# Fitting a minibinder to a PB1 domain-containing protein

The surface this binder covers has two parts: a helix with a row of exposed hydrophobic side chains, and the edge of a β-sheet where small residues lie among charged ones. Both belong to a PB1 domain-containing protein from *Rotaria*. The 64-residue minibinder pairs its third strand with the sheet edge, while its other strands and its helix gather around the target helix.

Target sequence, possibly one domain of the protein: MANQLDVLATIEANLQQAIQRKKPQEQIKTLKFEFDGQIRACCLSKSFTYSDLLQCIKKLFGHRILLSIDLIQCLFSRDNILRLSITNDEDLNKVLAISEINGSNKLNFLLIRKKSHIILLHLYC

Starting binder: SDDGLYYFYFEFKDRDEDGNIITNTANIFYDADKEEIDYVLYFDKESEELLDRLLDIIDRLFFQ

Backbone model:
Amino acid sequence: MANQLDVLATIEANLQQAIQRKKPQEQIKTLKFEFDGQIRACCLSKSFTYSDLLQCIKKLFGHRILLSIDLIQCLFSRDNILRLSITNDEDLNKVLAISEINGSNKLNFLLIRKKSHIILLHLYC
Amino acid sequence: SDDGLYYFYFEFKDRDEDGNIITNTANIFYDADKEEIDYVLYFDKESEELLDRLLDIIDRLFFQ
């Protein structure tokens, strides 16, 4: 933990030095994704489409990831098990509307892996 | 010169519940001319707290 806190402090110092003018950046959404024991994050403008969401997932997990994903869900609170599945722009727009009502600039997504069928071909005694 | 493009790469070592080493990575891109930040953060679930702390730092520096 101590080494990790030093890394975080170093990141903050480097980012602070690189910032040449401090003004609030236009509001963006932080997208955090959990898949298969991994958590990856990126950001997008606050208004994005379902196609943009899929492209972000591909950027984070590789081009072939969508072949492995059964379902995309947005989670709205760790204390609230409210989950909304996203399959199109209409679903995403409901999620974005809820996010705006809550005043949240962070969206938590769970990517659910497709179940694999493993066929065992060793049928002998 | 007008090199306003910055790339920061950081590694965060952690351990899973079995004691195996986890290496998390952060890739942060900053365009100072456009004042735009982008990032790609790769963490294991066991290191979620570290990812959340990093996101808080980014939020404080660029959005508050």

Every structure and binding outcome here comes from prediction, not measurement. Each round makes substitutions in the incumbent, the best binder so far, and they carry forward only if the variant comes out ahead.

## Round 1

Lys45→Gly comes with Asp59→Lys. The binder's loop residue Lys45 forms a salt bridge with target Glu34, a backbone hydrogen bond with Gly37 and a contact with Ile39. Asp59, on the binder helix, has no steady partner.

The variant comes out far behind in the prediction, with no reliable placement on the target. Glycine may loosen the loop while removing the salt bridge, though the charge reversal could also contribute.

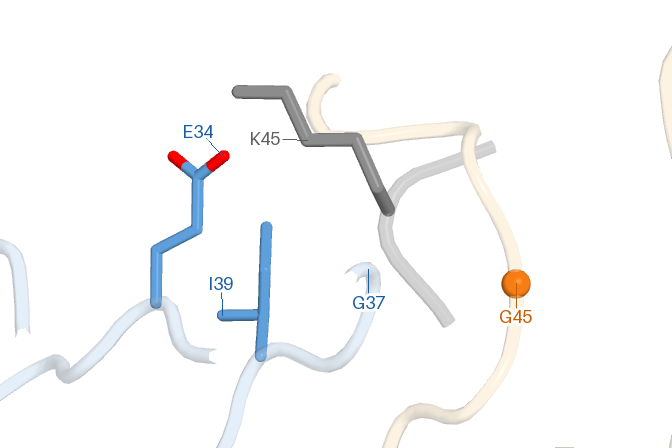
Lys45→Gly overlaid on the incumbent's pose, with the old side chain gray, the new residue orange and target Glu34, Gly37 and Ile39 blue. The close-ups each come from a single predicted structure, whose polar contacts are dashed; the description keeps to bonds found in a majority of the models.

## Round 2

Asp38→Pro replaces a third-strand residue that pairs with target Lys59. Phe62→Thr alters the end of the binder helix, which meets target Ile19 and Gln25.

The pair is predicted to be damaging, and the binding geometry becomes uncertain. Proline lacks a backbone NH and could distort the strand, but its effect cannot be separated from threonine's.

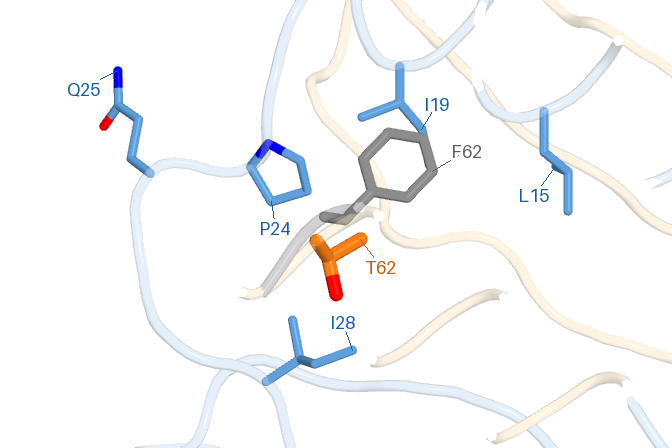
Phe62→Thr among target Leu15, Ile19, Pro24, Gln25 and Ile28.

## Round 3

Phe12→His changes a first-strand ring that rests against Val7, Leu8 and Ile11 of the target helix.

The substitution is predicted to be tolerated, without a gain, so phenylalanine stays. Histidine contacts target Gln4 and Val7, suggesting that a more polar ring can manage by leaning toward the glutamine.

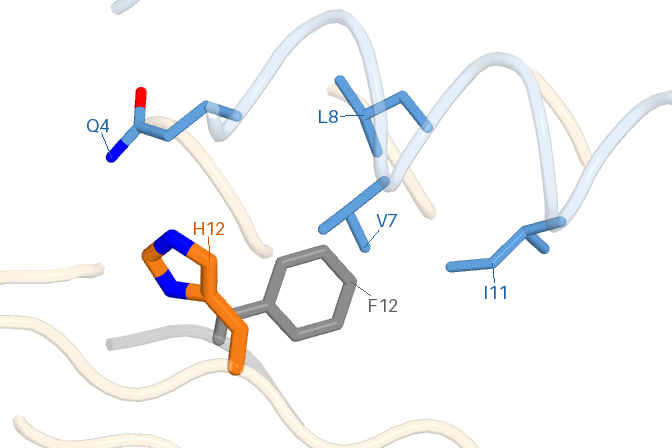
Phe12→His beside target Gln4, Val7, Leu8 and Ile11.

## Round 4

Glu35→Asp and Leu41→His both fall in the third strand. The glutamate forms salt bridges with target Arg21 and Lys23, while the leucine covers target Ala41 and pairs with its backbone.

This design comes out behind in the prediction and finds no convincing pose. A shorter acid may reach its partners poorly, or histidine may be too polar for the seam between the strands.

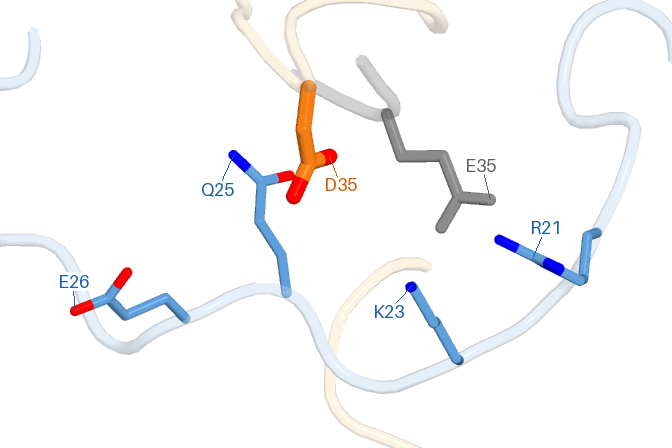
Glu35→Asp overlaid on the incumbent's pose near target Arg21, Lys23, Gln25 and Glu26.

## Round 5

Tyr39→His is combined with Lys45→Arg. The third-strand tyrosine hydrogen-bonds to target Thr30 and lies over Ala41, Cys42 and Cys43, and the lysine pairs with target Glu34.

Together they are predicted to be damaging, leaving no trustworthy contacts to inspect. Histidine may suit the largely nonpolar patch poorly, and arginine keeps lysine's charge but changes its shape.

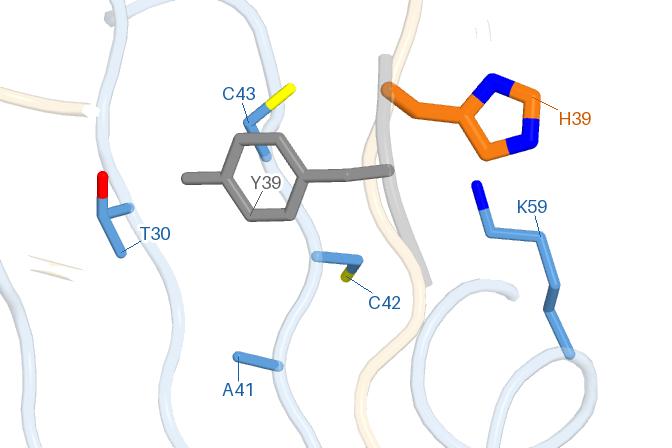
Tyr39→His overlaid on the incumbent's pose by target Thr30, Ala41, Cys42 and Cys43.

## Round 6

Glu35→Gly removes the acid facing target Arg21 and Lys23, and Tyr39→Phe removes the hydroxyl bonded to target Thr30.

The variant comes out far ahead in the prediction and becomes the incumbent. Binder Phe39 sits against target Thr30, Ala41, Cys42 and Cys43. The glycine only grazes target Lys23 and Gln25, while binder Ile37 gains a contact with that glutamine. The patch may prefer a fully nonpolar ring, or glycine may let the strand settle differently, so the credit belongs to the pair.

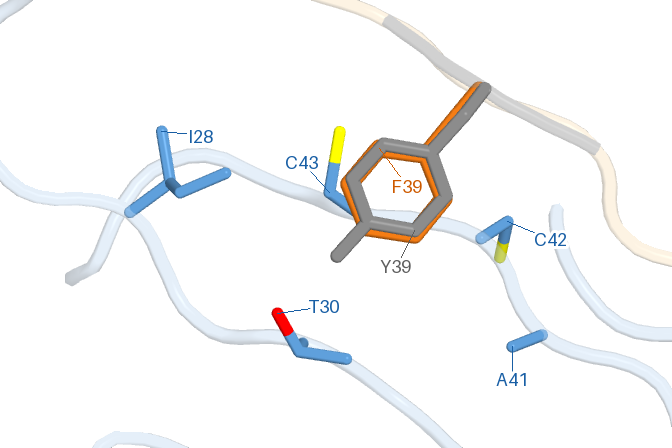
Tyr39→Phe with target Ile28, Thr30, Ala41, Cys42 and Cys43.

## Round 7

Leu55→Arg puts a charge on the binder helix where leucine touches target Thr30.

The prediction comes out about level, and leucine is kept. Arginine hydrogen-bonds to target Thr30 and Asn108 but also approaches the target's positive Lys32, so repulsion may cancel the benefit.

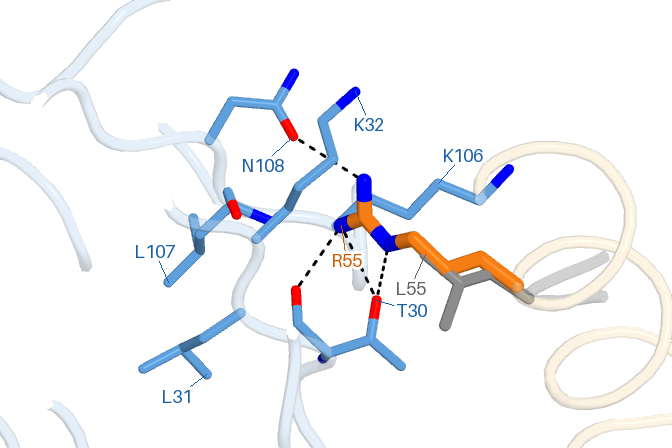
Leu55→Arg near target Thr30, Lys32, Lys106 and Asn108.

## Round 8

Leu54→Met swaps a branched side chain for a flexible one where the binder helix meets target Ile11.

Methionine comes out behind in the prediction, although it touches both Leu8 and Ile11 of the target. Those contacts do not explain the drop; perhaps leucine's shape fits more snugly.

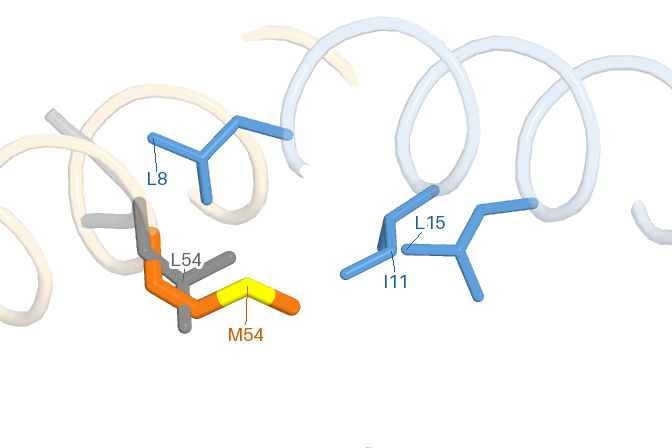
Leu54→Met facing target Leu8, Ile11 and Leu15.

## Round 9

Asp44→Leu and Glu48→Trp replace two binder acids. The aspartate, in the third strand, only skims target Gly37, Gln38 and Ile39. The glutamate, in the helix, pairs with target Lys32 and leans on Ile39.

The combination is predicted to be damaging. Leucine remains peripheral and tryptophan hardly reaches target Ile39, so a salt bridge seems to be lost with little packing in return.

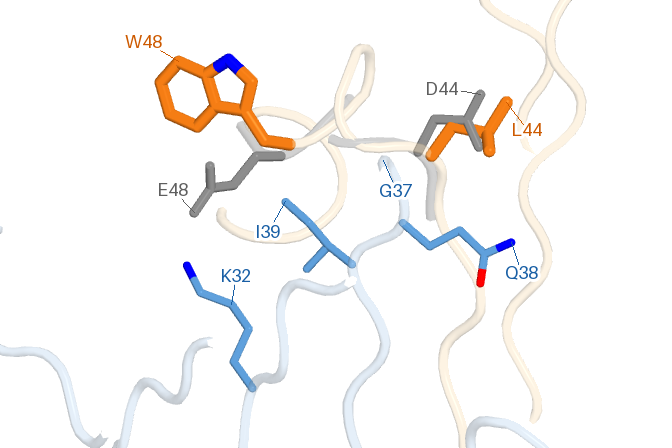
Asp44→Leu and Glu48→Trp beside target Lys32, Gly37, Gln38 and Ile39.

## Round 10

Asp52→Ser neutralizes a binder helix residue that forms salt bridges with target Lys32 and Lys106.

In the prediction, serine comes out behind. It makes no lasting target contact, which suggests that negative charge matters beside these lysines.

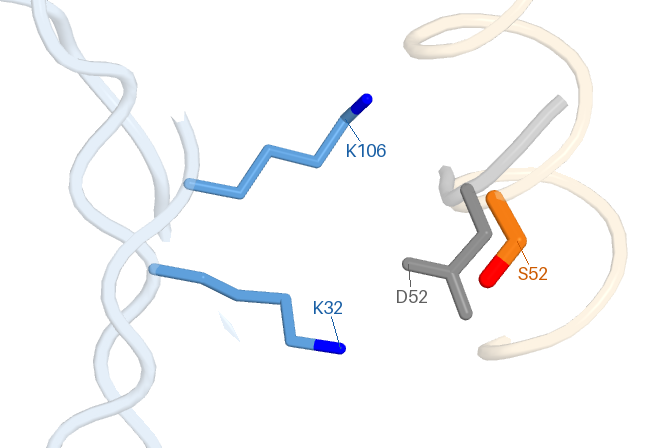
Asp52→Ser with target Lys32 and Lys106.

## Round 11

Phe62→Val shrinks the end of the binder helix, where the incumbent's ring touches target Leu15, Ile19 and Gln25.

The substitution is predicted to be advantageous and is carried forward. Valine nestles against target Pro24 and Ile28. Binder Tyr30 gains contact with target Pro24 and a hydrogen bond to the Lys22 backbone, and binder Phe10 reaches target Thr10. A compact hydrophobic residue may let the target loop sit closer.

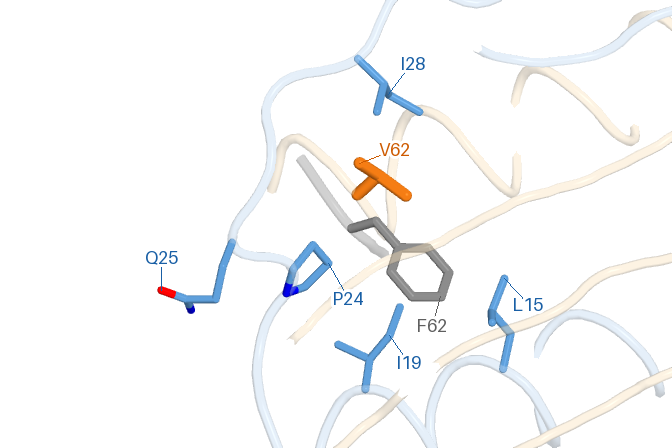
Phe62→Val among target Leu15, Ile19, Pro24, Gln25 and Ile28.

## Round 12

Tyr6→Gln accompanies Asp52→Ile. The first-strand tyrosine lies against target Ala18 and Arg21, hydrogen-bonding to the latter, and the aspartate pairs with target Lys32.

This variant lands far behind in the prediction. Glutamine scarcely meets target Ala18, isoleucine has no steady partner, and binder Gly35 loses the backbone hydrogen bond it now makes with target Gln25. Losing the ring and losing the charge could both contribute.

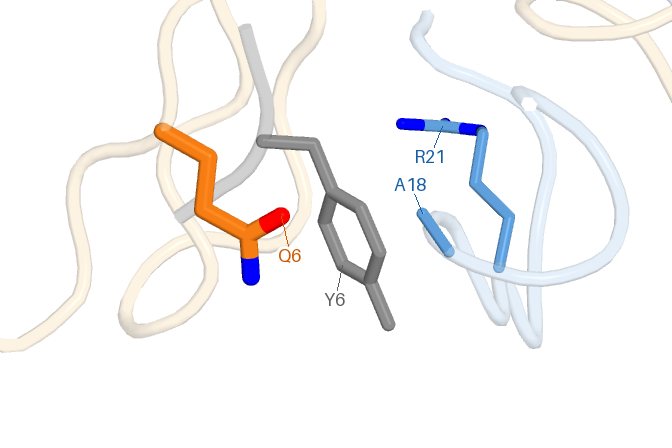
Tyr6→Gln next to target Ala18 and Arg21.

## Round 13

Val40→Ile enlarges a third-strand residue that brushes target Ala41, Lys59 and Leu60. Leu61→Trp enlarges a helix residue seated on target Glu12, Leu15 and Gln16.

The pair is predicted to be damaging. Isoleucine reaches target Lys59 and tryptophan shifts to target Ile19, while binder Tyr6 and Tyr30 lose their hydrogen bonds to the target. The added bulk may push this region out of alignment.

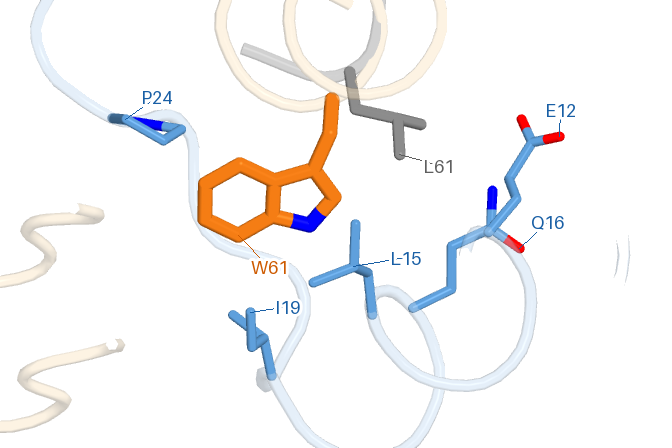
Leu61→Trp against target Glu12, Leu15, Gln16 and Ile19.

## Round 14

Lys13→Glu comes with Phe39→Val. The first-strand lysine hydrogen-bonds through its backbone to target Gln4, and the phenylalanine spans target Thr30, Ala41, Cys42 and Cys43.

The prediction puts this design far behind. Glutamate keeps the backbone bond, but valine reaches only target Cys43, making the missing ring the likelier cause.

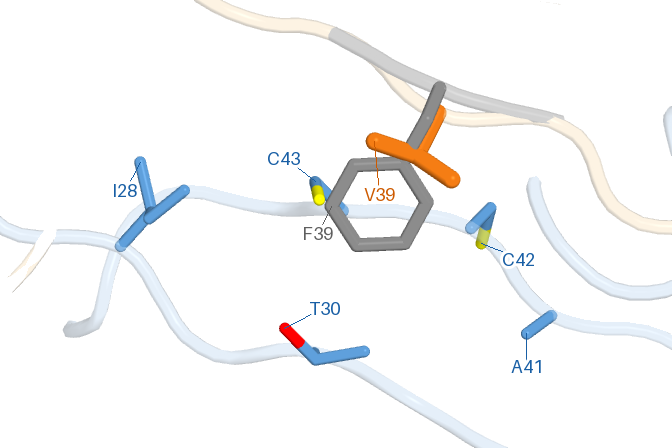
Phe39→Val over target Thr30, Ala41, Cys42 and Cys43.

## Round 15

Leu54→Gln introduces an amide where the incumbent's leucine contacts target Leu8 and Ile11.

It is predicted to be severely damaging. Glutamine keeps only a glancing contact with target Leu8. Taken with the methionine result, this suggests that the site favors both leucine's hydrophobicity and its shape.

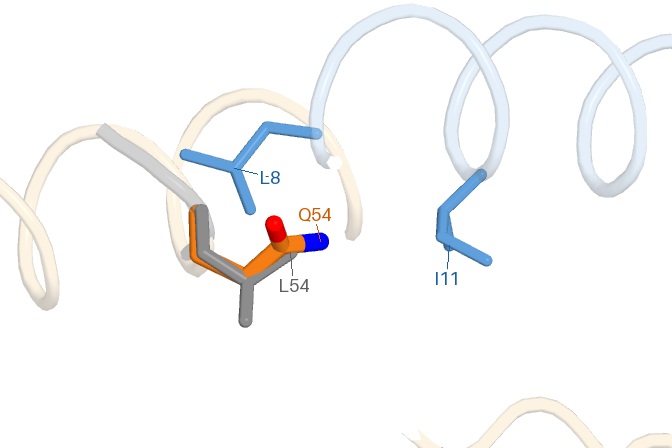
Leu54→Gln facing target Leu8 and Ile11.

## Round 16

Glu11→Arg and Phe12→Arg change neighbors in the first strand. The glutamate just grazes target Val7, whereas the phenylalanine covers target Val7, Leu8 and Ile11.

The double substitution comes out far behind in the prediction. Neither arginine makes a firm contact, and binder Lys13 loses its bond to target Gln4. Histidine's ring is tolerated at position 12, but a long, charged side chain probably cannot cover this hydrophobic surface.

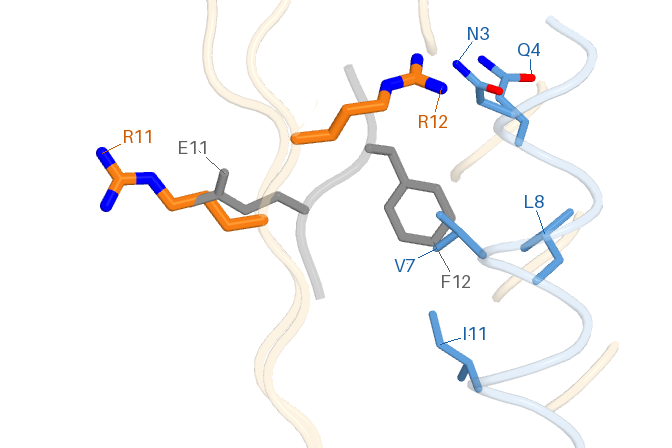
Glu11→Arg and Phe12→Arg near target Asn3, Gln4, Val7, Leu8 and Ile11.

## Round 17

Ala32→Glu and Lys34→Pro alter the loop before the third strand. The alanine rests on target Arg21, and the lysine lightly touches target Lys22 and Gln25.

These are predicted to be highly damaging, and no dependable pose emerges. Proline may bend the loop unfavorably, or glutamate may crowd the space alanine occupies.

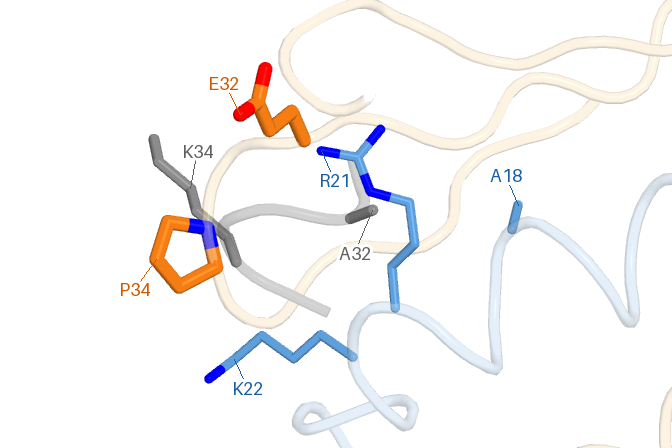
Ala32→Glu and Lys34→Pro overlaid on the incumbent's pose by target Ala18, Arg21 and Lys22.

## Round 18

Val40→Met and Tyr42→Phe share one face of the third strand. The valine sits at the fringe of target Ala41, Lys59 and Leu60, and the tyrosine lies on target Arg40 and Leu60.

The pair comes out ahead in the prediction and joins the incumbent. Methionine packs against target Lys59 and Leu60, while phenylalanine keeps the tyrosine's partners. Methionine's longer reach is a plausible reason, though shedding the hydroxyl may also help.

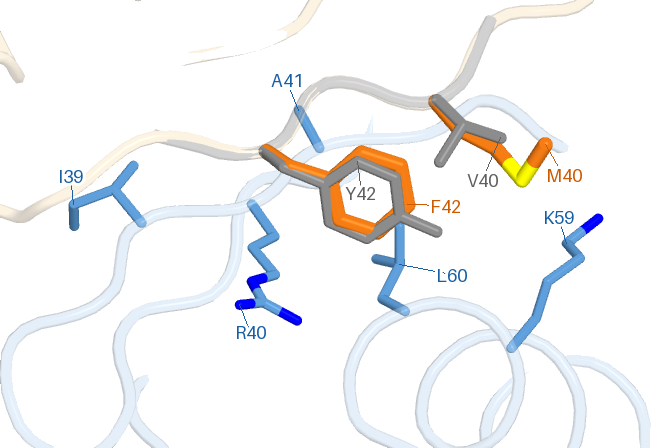
Val40→Met and Tyr42→Phe with target Arg40, Ala41, Lys59 and Leu60.

## Round 19

Lys13→Glu, now alone, reverses the charge of the binder residue whose backbone bonds to target Gln4.

It is predicted to be tolerated, and the incumbent stays. The bond survives, as expected for a backbone interaction, and binder Leu50 picks up target Leu8. This strengthens the inference that Phe39→Val drives the loss in round 14.

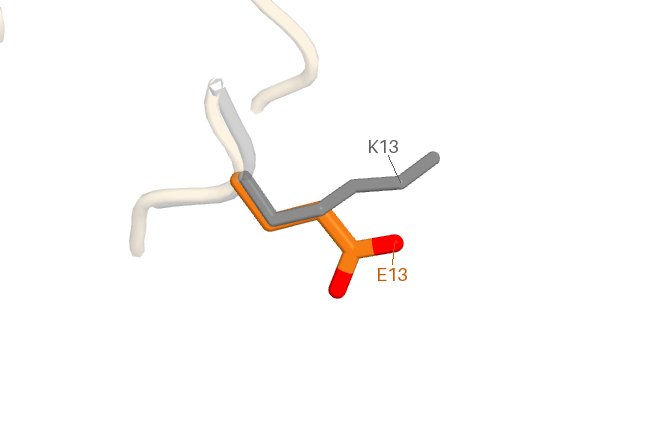
Lys13→Glu, with no target residue close enough to be drawn.

## What this target wants from a binder

The best design comes from round 18 and carries Glu35→Gly, Tyr39→Phe, Val40→Met, Tyr42→Phe and Phe62→Val. It comes out far ahead of the start in the prediction, with a confidently modelled interface.

Final binder: SDDGLYYFYFEFKDRDEDGNIITNTANIFYDADKGEIDFMLFFDKESEELLDRLLDIIDRLVFQ

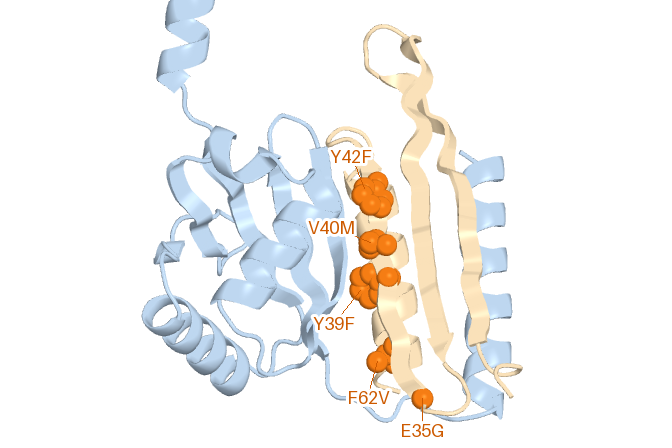
The final complex, with the target pale blue, the binder pale orange and side chains that differ from the start as orange spheres.

Along the target's sheet edge, the predictions favor a paired strand with hydrophobic side chains. Binder Leu41 and Phe43 supply backbone bonds, Phe39 covers the target's Thr30 and Ala41 patch, and binder Met40 and Phe42 meet target Leu60. Glycine is favored at binder position 35, though its gain is shared with Phe39.

Against the target helix, they favor leucine at binder position 54, accompanied by Leu61 and the rings of Tyr6, Phe8, Phe10 and Phe12. A compact valine at 62 suits target Pro24 and Ile28. They also favor keeping complementary charges: binder Glu48 and Asp52 opposite target Lys32, and binder Lys45 opposite target Glu34.

The predictions argue directly against methionine or glutamine at binder position 54 and against removing the acid at 52. Paired substitutions give less certain warnings against valine or histidine at 39, arginine at 12, tryptophan at 48 or 61, and proline in or just before the third strand.